# Reading a nanobody interface on RaiA

The surface this nanobody covers is made of two helical stretches and the loops beside them, with tyrosines set among small polar and acidic side chains. It belongs to the ribosome-associated translation inhibitor RaiA from Lentisphaerota, and our sequence may be just one domain of that protein. All structures and binding effects here are model predictions, so experiments could show something different.

Target: MSVTISVKNGNISETLKEYAQNKAAKLIEDFPRITTVTIVLDMQKTRSKAEIIVRAKQTDIEADAETYDMYESVDTIIEKAYAQLKKQHDKITEHRKA

Starting nanobody: EVQLVESGGGLVQAGDSLRLSCTASGRILSSYPMAWFRQAPGKEREFVSVIYSKYGVTDYADSVRGRFSISADSAKNTVYLQMNSLKPEDTAVYYCAVTSPRVDISELRTENVLHWGQGTQVTVSS

This is the structural model for those sequences.
């Protein structure tokens, strides 16, 4: 399992990187089939873009967000990834009902 | 209207502790980063510490890291700065501030401040 925080543009503090790492770690804790999480942060003058790429055993998912607040953008991609991963988990559970 | 009310300043001796308080109006504490800046005589205001309660994040200037601790009580809309092991170099007017969420908290400067408090004097004698 690995988490990678990549910065495309701009200067990103260690505090923000730690925030993103901690959010990714909590996601992995809730979905143990995840193999890698990559978060790409891109800070422009007025917009803060975050992207998440999750590789899991049977699927990959992606999400992105662009807001005026990088903490908000990070929270949003984690929420989107969580929702997608949960949807896949619920499909597996539904197919195995017996 | 944004209102910031600071308190807790005073005259203390080196090595003493002091706790500053800043009560914010409305939902400011839950919505915006809040920071402490300080201004020593003849110098520009400098960043001291920031808390972004919405995301549970804090940071400090290197000169105070390990000695100062920032916290918040959301029920009271109040931010605190616990200042331990005070040095004469900490003598300054301390300002509470509401800052823009559009910049990374590690890059806070005076131009990122949306509203200043009135300031409270801290004097540390040797």
């Amino acid at each position: 399992m690995s988490v990678t925080i990549s910065v495309k543009n701009g200067n990103i503090s260690e505090t923000l990187k730690e925030y993103a790492q901690n959010k990714a770690a909590k996601l992995i804790e809730d979905f143990p089939r995840i193999t890698t999480v990559t978060i790409v942060l891109d800070m422009q003058k007025t917009r803060s873009k975050a992207e998440i790429i999750v590789r899991a055993k049977q699927t990959d998912i992606e999400a992105d967000a662009e807001t005026y607040d990088m903490y908000e953008s990070v929270d949003t991609i984690i929420e989107k990834a969580y929702a997608q991963l949960k949807k896949q988990h619920d499909k597996i559970t539904e197919h195995r009902k017996a | 209207e944004v209102q910031l009310v600071e308190s807790g300043g005073g005259l203390v001796q080196a090595g003493d502790s002091l706790r500053l308080s800043c009560t914010a109006s409305g939902r400011i504490l839950s919505s915006y980063p809040m920071a402490w800046f300080r201004q020593a005589p003849g110098k520009e205001r400098e960043f001291v510490s920031v808390i972004y309660s919405k995301y549970g994040v804090t940071d400090y200037a290197d000169s105070v890291r390990g000695r100062f601790s920032i916290s918040a009580d959301s029920a009271k809309n109040t931010v605190y700065l616990q200042m331990n092991s005070l040095k004469p170099e900490d003598t300054a007017v301390y300002y509470c501030a509401v800052t823009s969420p559009r910049v990374d908290i590690s890059e806070l400067r005076t131009e990122n401040v949306l509203h200043w408090g009135q300031g409270t004097q801290v004097t540390v004698s040797s």

Numbering runs sequentially along each chain, without an antibody scheme. In the binder's CDR2, Tyr52, Tyr55 and Val57 gather around the target's Tyr71, and Asp59 hydrogen-bonds to the target's Thr15. In CDR3, Arg102 meets the target's Tyr68 and Asp104 its Ser13. Every substitution is made in the binder and compared with the running best, initially the starting nanobody.

## D104L

How would you rate D104L, in CDR3, as a change to binding?

Prediction: Very harmful, most likely. The binder's Asp104 hydrogen-bonds to both the backbone and side chain of Ser13, in a target loop. Leucine is similar in size but can make neither bond, and the variant cannot be placed reliably on the target. We keep aspartate.

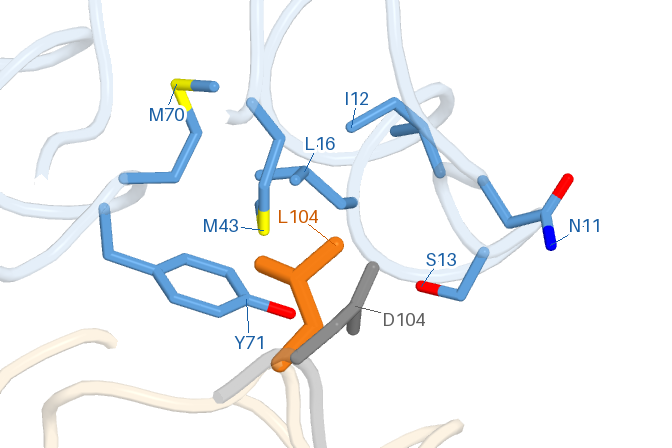
D104L laid onto the earlier pose near the target's Ser13, Leu16 and Met43, with the old side chain gray, the new one orange and target residues blue. Here and below, any dashes link polar atoms that lie close in one sampled model; the text counts only contacts that most of the models share.

## Y55H

Does Y55H, in CDR2, help or hurt?

Prediction: It hurts. The binder's Tyr55 lies against four helical target residues: Tyr19, Tyr71, Glu72 and Asp75. With histidine the pose becomes uncertain, perhaps because a smaller, more polar ring covers this broad patch poorly. Tyrosine stays.

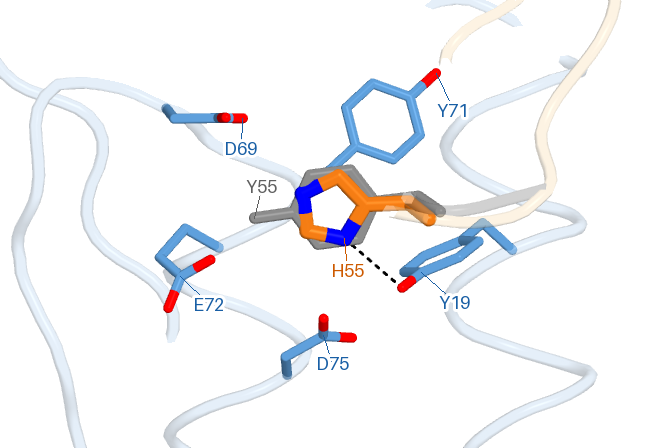
Y55H with the target's Tyr19, Tyr71, Glu72 and Asp75.

## D104N

Should D104N be considered a gain-of-binding variant?

Prediction: No, it loses a great deal of binding. Asparagine keeps aspartate's shape but drops the charge and turns one acceptor into a donor. No dependable pose emerges, which suggests that the target's Ser13 loop favors the carboxylate itself. We retain Asp104.

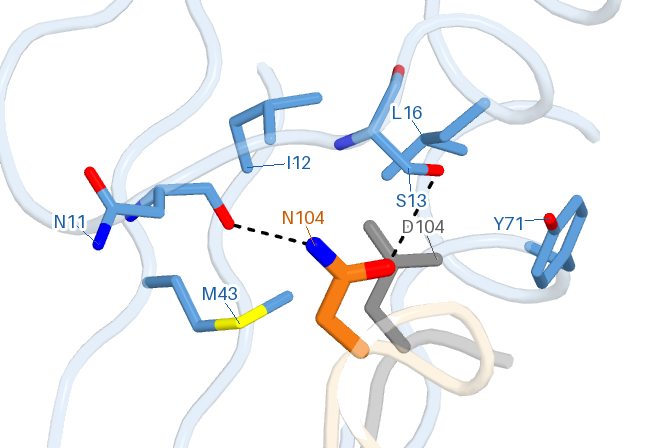
D104N with the target's Asn11, Ile12 and Ser13.

## Y52H

Can you tell me whether Y52H, in CDR2, gains or loses affinity?

Prediction: It loses affinity. The binder's Tyr52 hydrogen-bonds to the target's Asp69 and rests against both Asp69 and Tyr71. Histidine can also donate a hydrogen bond, but may be too short to do both jobs. Its pose is unresolved, and we set it aside.

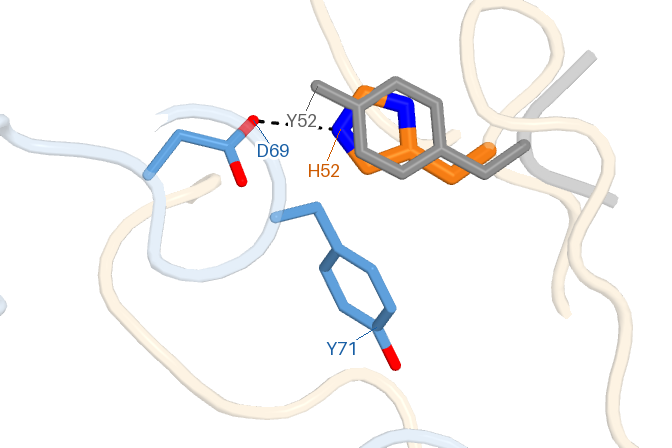
Y52H with the target's Asp69 and Tyr71.

## Y52I

Weaker or stronger: the binder with Y52I?

Prediction: Much weaker. Isoleucine offers neither a donor for the target's Asp69 nor a ring for Tyr71, and again the binder has no trustworthy placement. Histidine keeps something of both features, which may explain its smaller loss. Tyr52 remains.

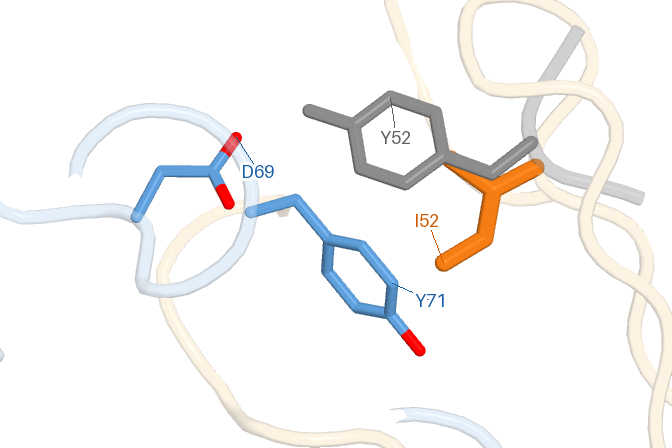
Y52I with the target's Asp69 and Tyr71.

## P101I

How does P101I, in CDR3, rate as a modification?

Prediction: Beneficial, most likely. The binder's Pro101 only grazes the target's Tyr68 and Asp69. Isoleucine settles against Asp69, and the binder's Asp104 gains contact with the target's Met43. Removing proline's backbone constraint may let the loop seat more closely. This design becomes the running best.

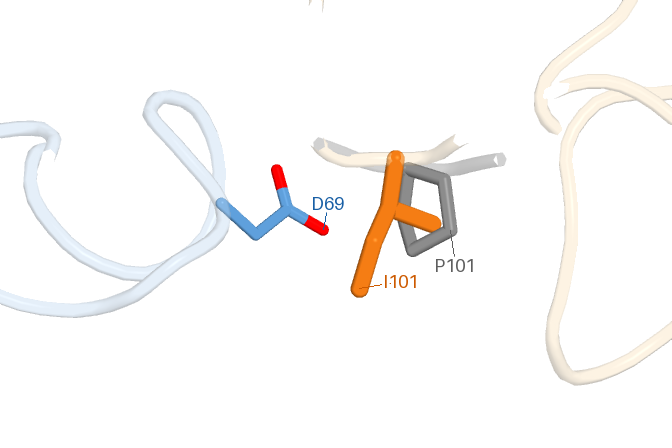
P101I with the target's Asp69.

## E107N

Does E107N, further along CDR3, help or hurt?

Prediction: It helps. The binder's Glu107 has no consistent partner, while asparagine just reaches the target's Asn11. So light a contact hardly explains the result, though a shorter, neutral amide may sit more easily by this loop. We carry E107N forward.

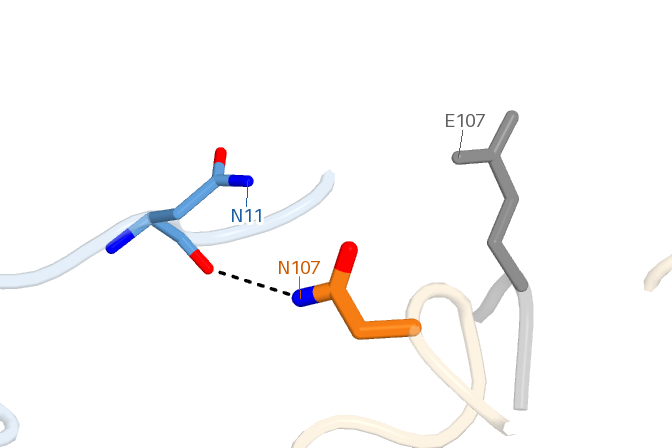
E107N by the target's Asn11, with the old binder laid onto the new pose.

## R102W

Is R102W, in CDR3, a gain-of-binding variant?

Prediction: No, it loses binding heavily. The binder's Arg102 lies along the target's Tyr68, whereas tryptophan contacts Thr46 instead. The binder's Tyr55 gains a hydrogen bond to the target's Glu72 backbone, but the binder's Ser106 loses one to Ser13. The rigid, uncharged ring may unsettle CDR3, and we keep arginine.

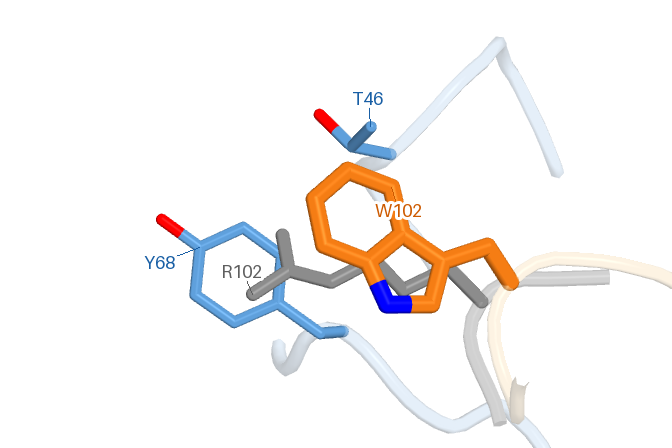
R102W with the target's Thr46 and Tyr68.

## I105V

Does I105V, in CDR3, gain or lose affinity?

Prediction: Neither; affinity is about the same. The binder's Ile105 brushes the target's Tyr71. Valine makes fuller contact, and the binder's Ser106 gains a hydrogen bond to the target's Thr15. Added contacts, then, need not mean a better design. The running best keeps isoleucine.

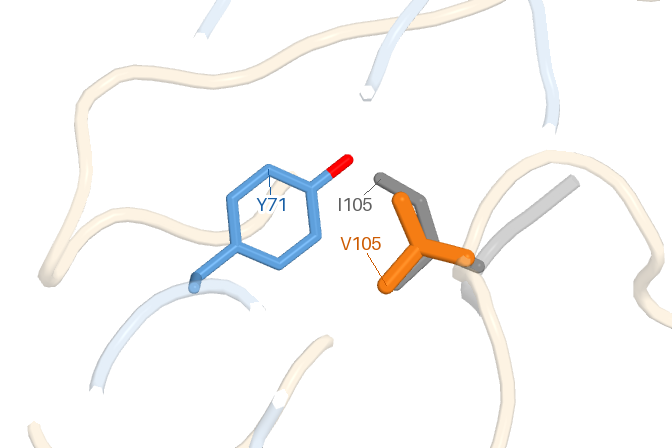
I105V with the target's Tyr71.

## S53A, V103A and S106G

Weaker or stronger: the binder with S53A in CDR2 plus V103A and S106G in CDR3?

Prediction: Stronger. Binder position 53 has no lasting target contact before or after. Val103 has none either, while Ala103 lightly touches the target's Met43. Gly106 gives up serine's hydrogen bond to the target's Ser13 and only skims Ser13 and Thr15.

Smaller side chains may let the binder draw closer, but we cannot credit any single substitution. All three enter the running best. In this design the binder's Asp104 also reaches the target's Leu16, and Asn107 hydrogen-bonds to the target's Asn11 backbone.

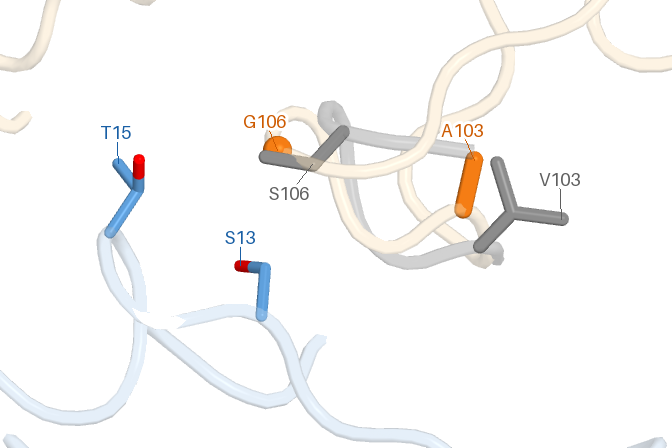
S106G and V103A, with the target's Ser13 and Thr15.

## V57N

How would you rate V57N, in CDR2?

Prediction: Very harmful, most likely. The binder's Val57 sits against the target's Tyr19 and Tyr71, whose rings suit a nonpolar neighbor. An amide there would probably shed water without finding good partners, and the variant has no reliable pose. Valine stays.

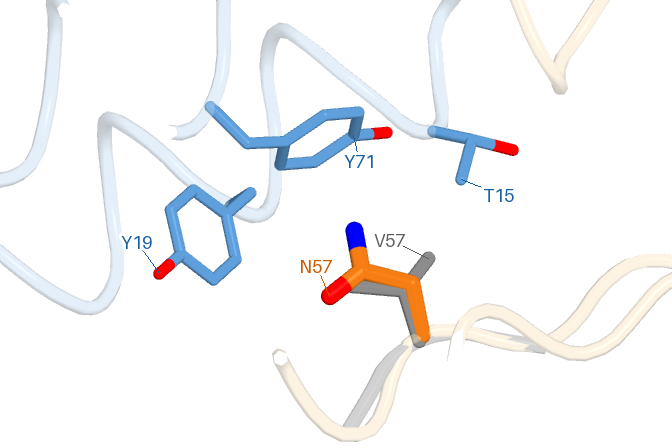
V57N laid onto the earlier pose, with the target's Thr15, Tyr19 and Tyr71.

## N107Y

Does N107Y help or hurt?

Prediction: Neither. The binder's Asn107 bonds to the target's Asn11 backbone and leans on Ser13. Tyrosine trades that bond for contact across Asn11, Ile12 and Ser13, while the binder's Asp104 loses touch with the target's Leu16. The gains and losses seem to cancel, and we keep asparagine.

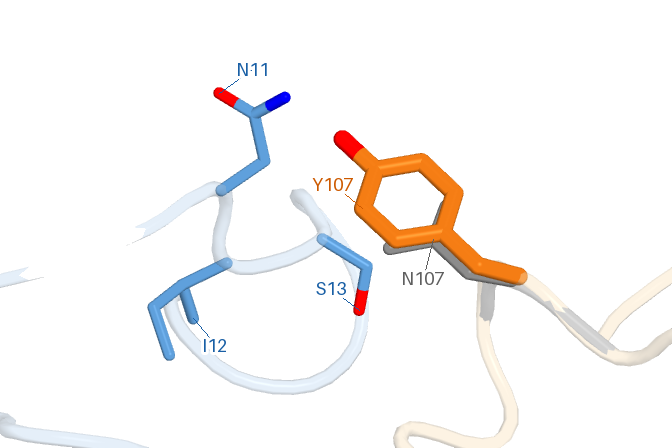
N107Y with the target's Asn11, Ile12 and Ser13.

## D104A

Should we count D104A as a gain-of-binding variant?

Prediction: No, it loses much of its binding. Alanine gives up aspartate's bonds to the target's Ser13 and its contacts with Leu16 and Met43. The binder's Arg102 also leaves the target's Tyr68, and Asn107 loses its bond to Asn11.

New hydrogen bonds appear: from the binder's Ala104 and Ile105 backbones to the target's Tyr71 and Ser13 respectively, and from Arg102 to the target's Gln44 and Lys45 backbones. They evidently cannot replace the carboxylate, which leucine and asparagine also lack. Asp104 stays.

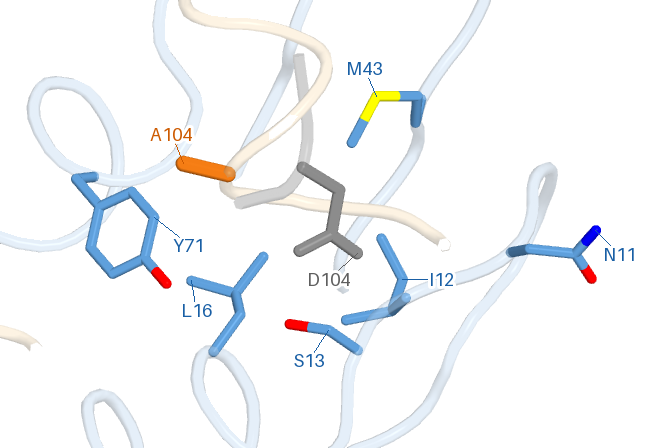
D104A with the target's Ser13, Leu16, Met43 and Tyr71.

## I105F

Tell me, does I105F gain or lose affinity?

Prediction: It loses affinity sharply. Phenylalanine contacts the target's Tyr71, as isoleucine does in the running best, but the binder's Asp104 loses its Ser13 bonds and Leu16 contact. The binder's Arg102 picks up the target's Thr46 and bonds to the Gln44 and Lys45 backbones. Since valine is tolerated, the ring's bulk probably displaces the loop. We keep Ile105.

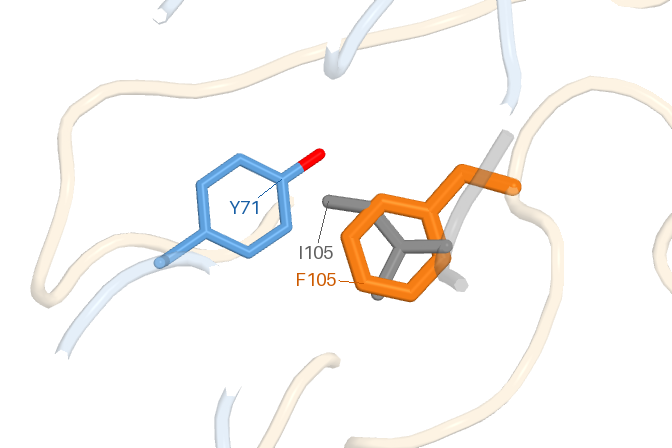
I105F with the target's Tyr71.

## A103L

Weaker or stronger: the binder with A103L?

Prediction: Much weaker. The binder's Ala103 just touches the target's Met43, and leucine finds no stable partner. That small change does not explain so large a loss, though extra bulk might disturb the loop's shape. Alanine remains.

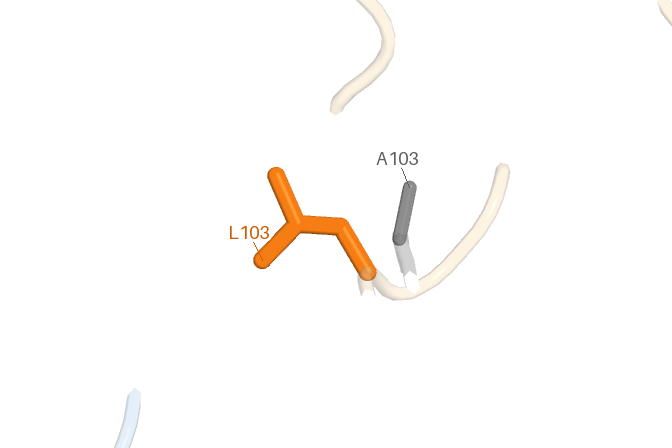
A103L, with no target residue close enough to be drawn.

## R102F

How does R102F rate as a modification?

Prediction: Harmful, most likely. Phenylalanine keeps arginine's contact with the target's Tyr68 and adds Thr46, so the contacts alone do not account for the loss. Both aromatic replacements fall short, hinting that arginine's charge or flexibility matters. We retain Arg102.

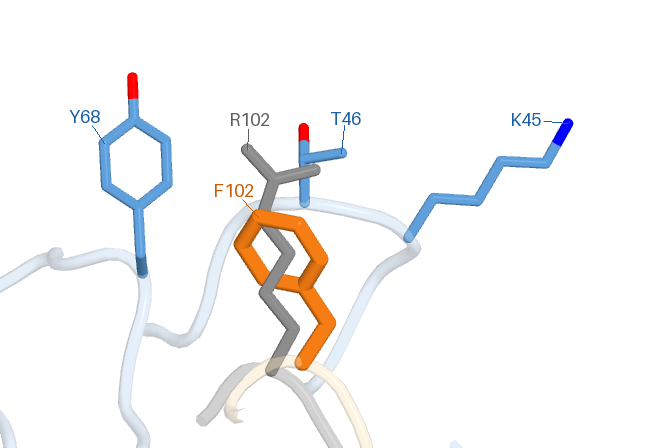
R102F with the target's Lys45, Thr46 and Tyr68.

## G106T

Does G106T help or hurt?

Prediction: It hurts badly. The binder's Gly106 barely meets the target's Ser13 and Thr15, while threonine presses against Ser13. The binder's Asp59 loses its bond to Thr15, and Asp104 loses close contact with Ser13 and Leu16. Serine can be accommodated here, so threonine's extra branch may wedge the surfaces apart. Glycine stays.

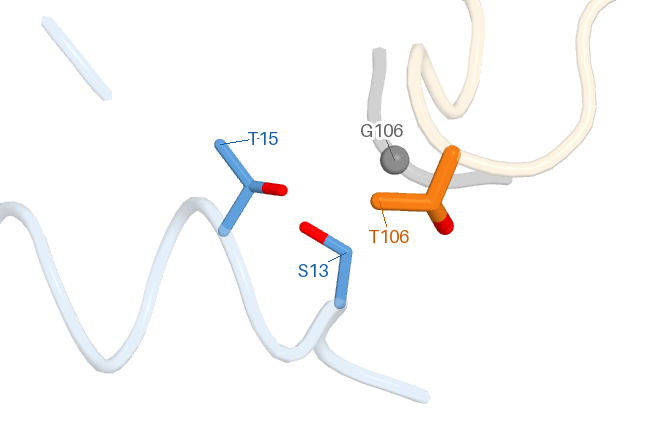
G106T with the target's Ser13 and Thr15.

## What this target wants

The overall best design carries S53A, P101I, V103A, S106G and E107N. It is predicted to bind far better than the starting nanobody, with a confidently modelled interface.

Final nanobody: EVQLVESGGGLVQAGDSLRLSCTASGRILSSYPMAWFRQAPGKEREFVSVIYAKYGVTDYADSVRGRFSISADSAKNTVYLQMNSLKPEDTAVYYCAVTSIRADIGNLRTENVLHWGQGTQVTVSS

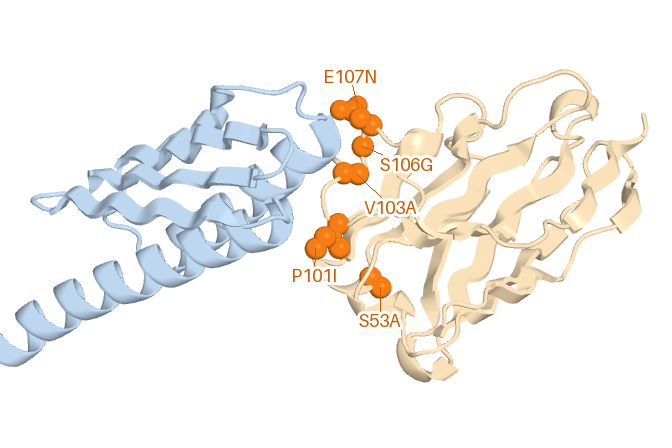
The whole final complex, with the target pale blue, the binder pale orange and side chains that differ from the start as orange spheres.

In the binder's CDR2, the predictions favor Tyr52 as a ring and donor for the target's Tyr71 and Asp69, Tyr55 to span the helical patch, and nonpolar Val57 against the target's tyrosines. The binder's Asp59 bonds to the target's Thr15, though no substitution tests it.

In CDR3, they favor a carboxylate at 104, anchored on the target's Ser13, and arginine at 102 beside the target's Tyr68. Around these, they favor isoleucine at 101, isoleucine or valine at 105, and neutral asparagine or tyrosine at 107. Small residues appear to suit 103 and 106.

The predictions argue against replacing Asp104 or the two CDR2 tyrosines, putting a polar amide at 57 or an aromatic ring at 102, and adding bulk at 103, 105 or 106. On this surface, a new contact seems to be a poor trade whenever it loosens Asp104's hold on the target's Ser13.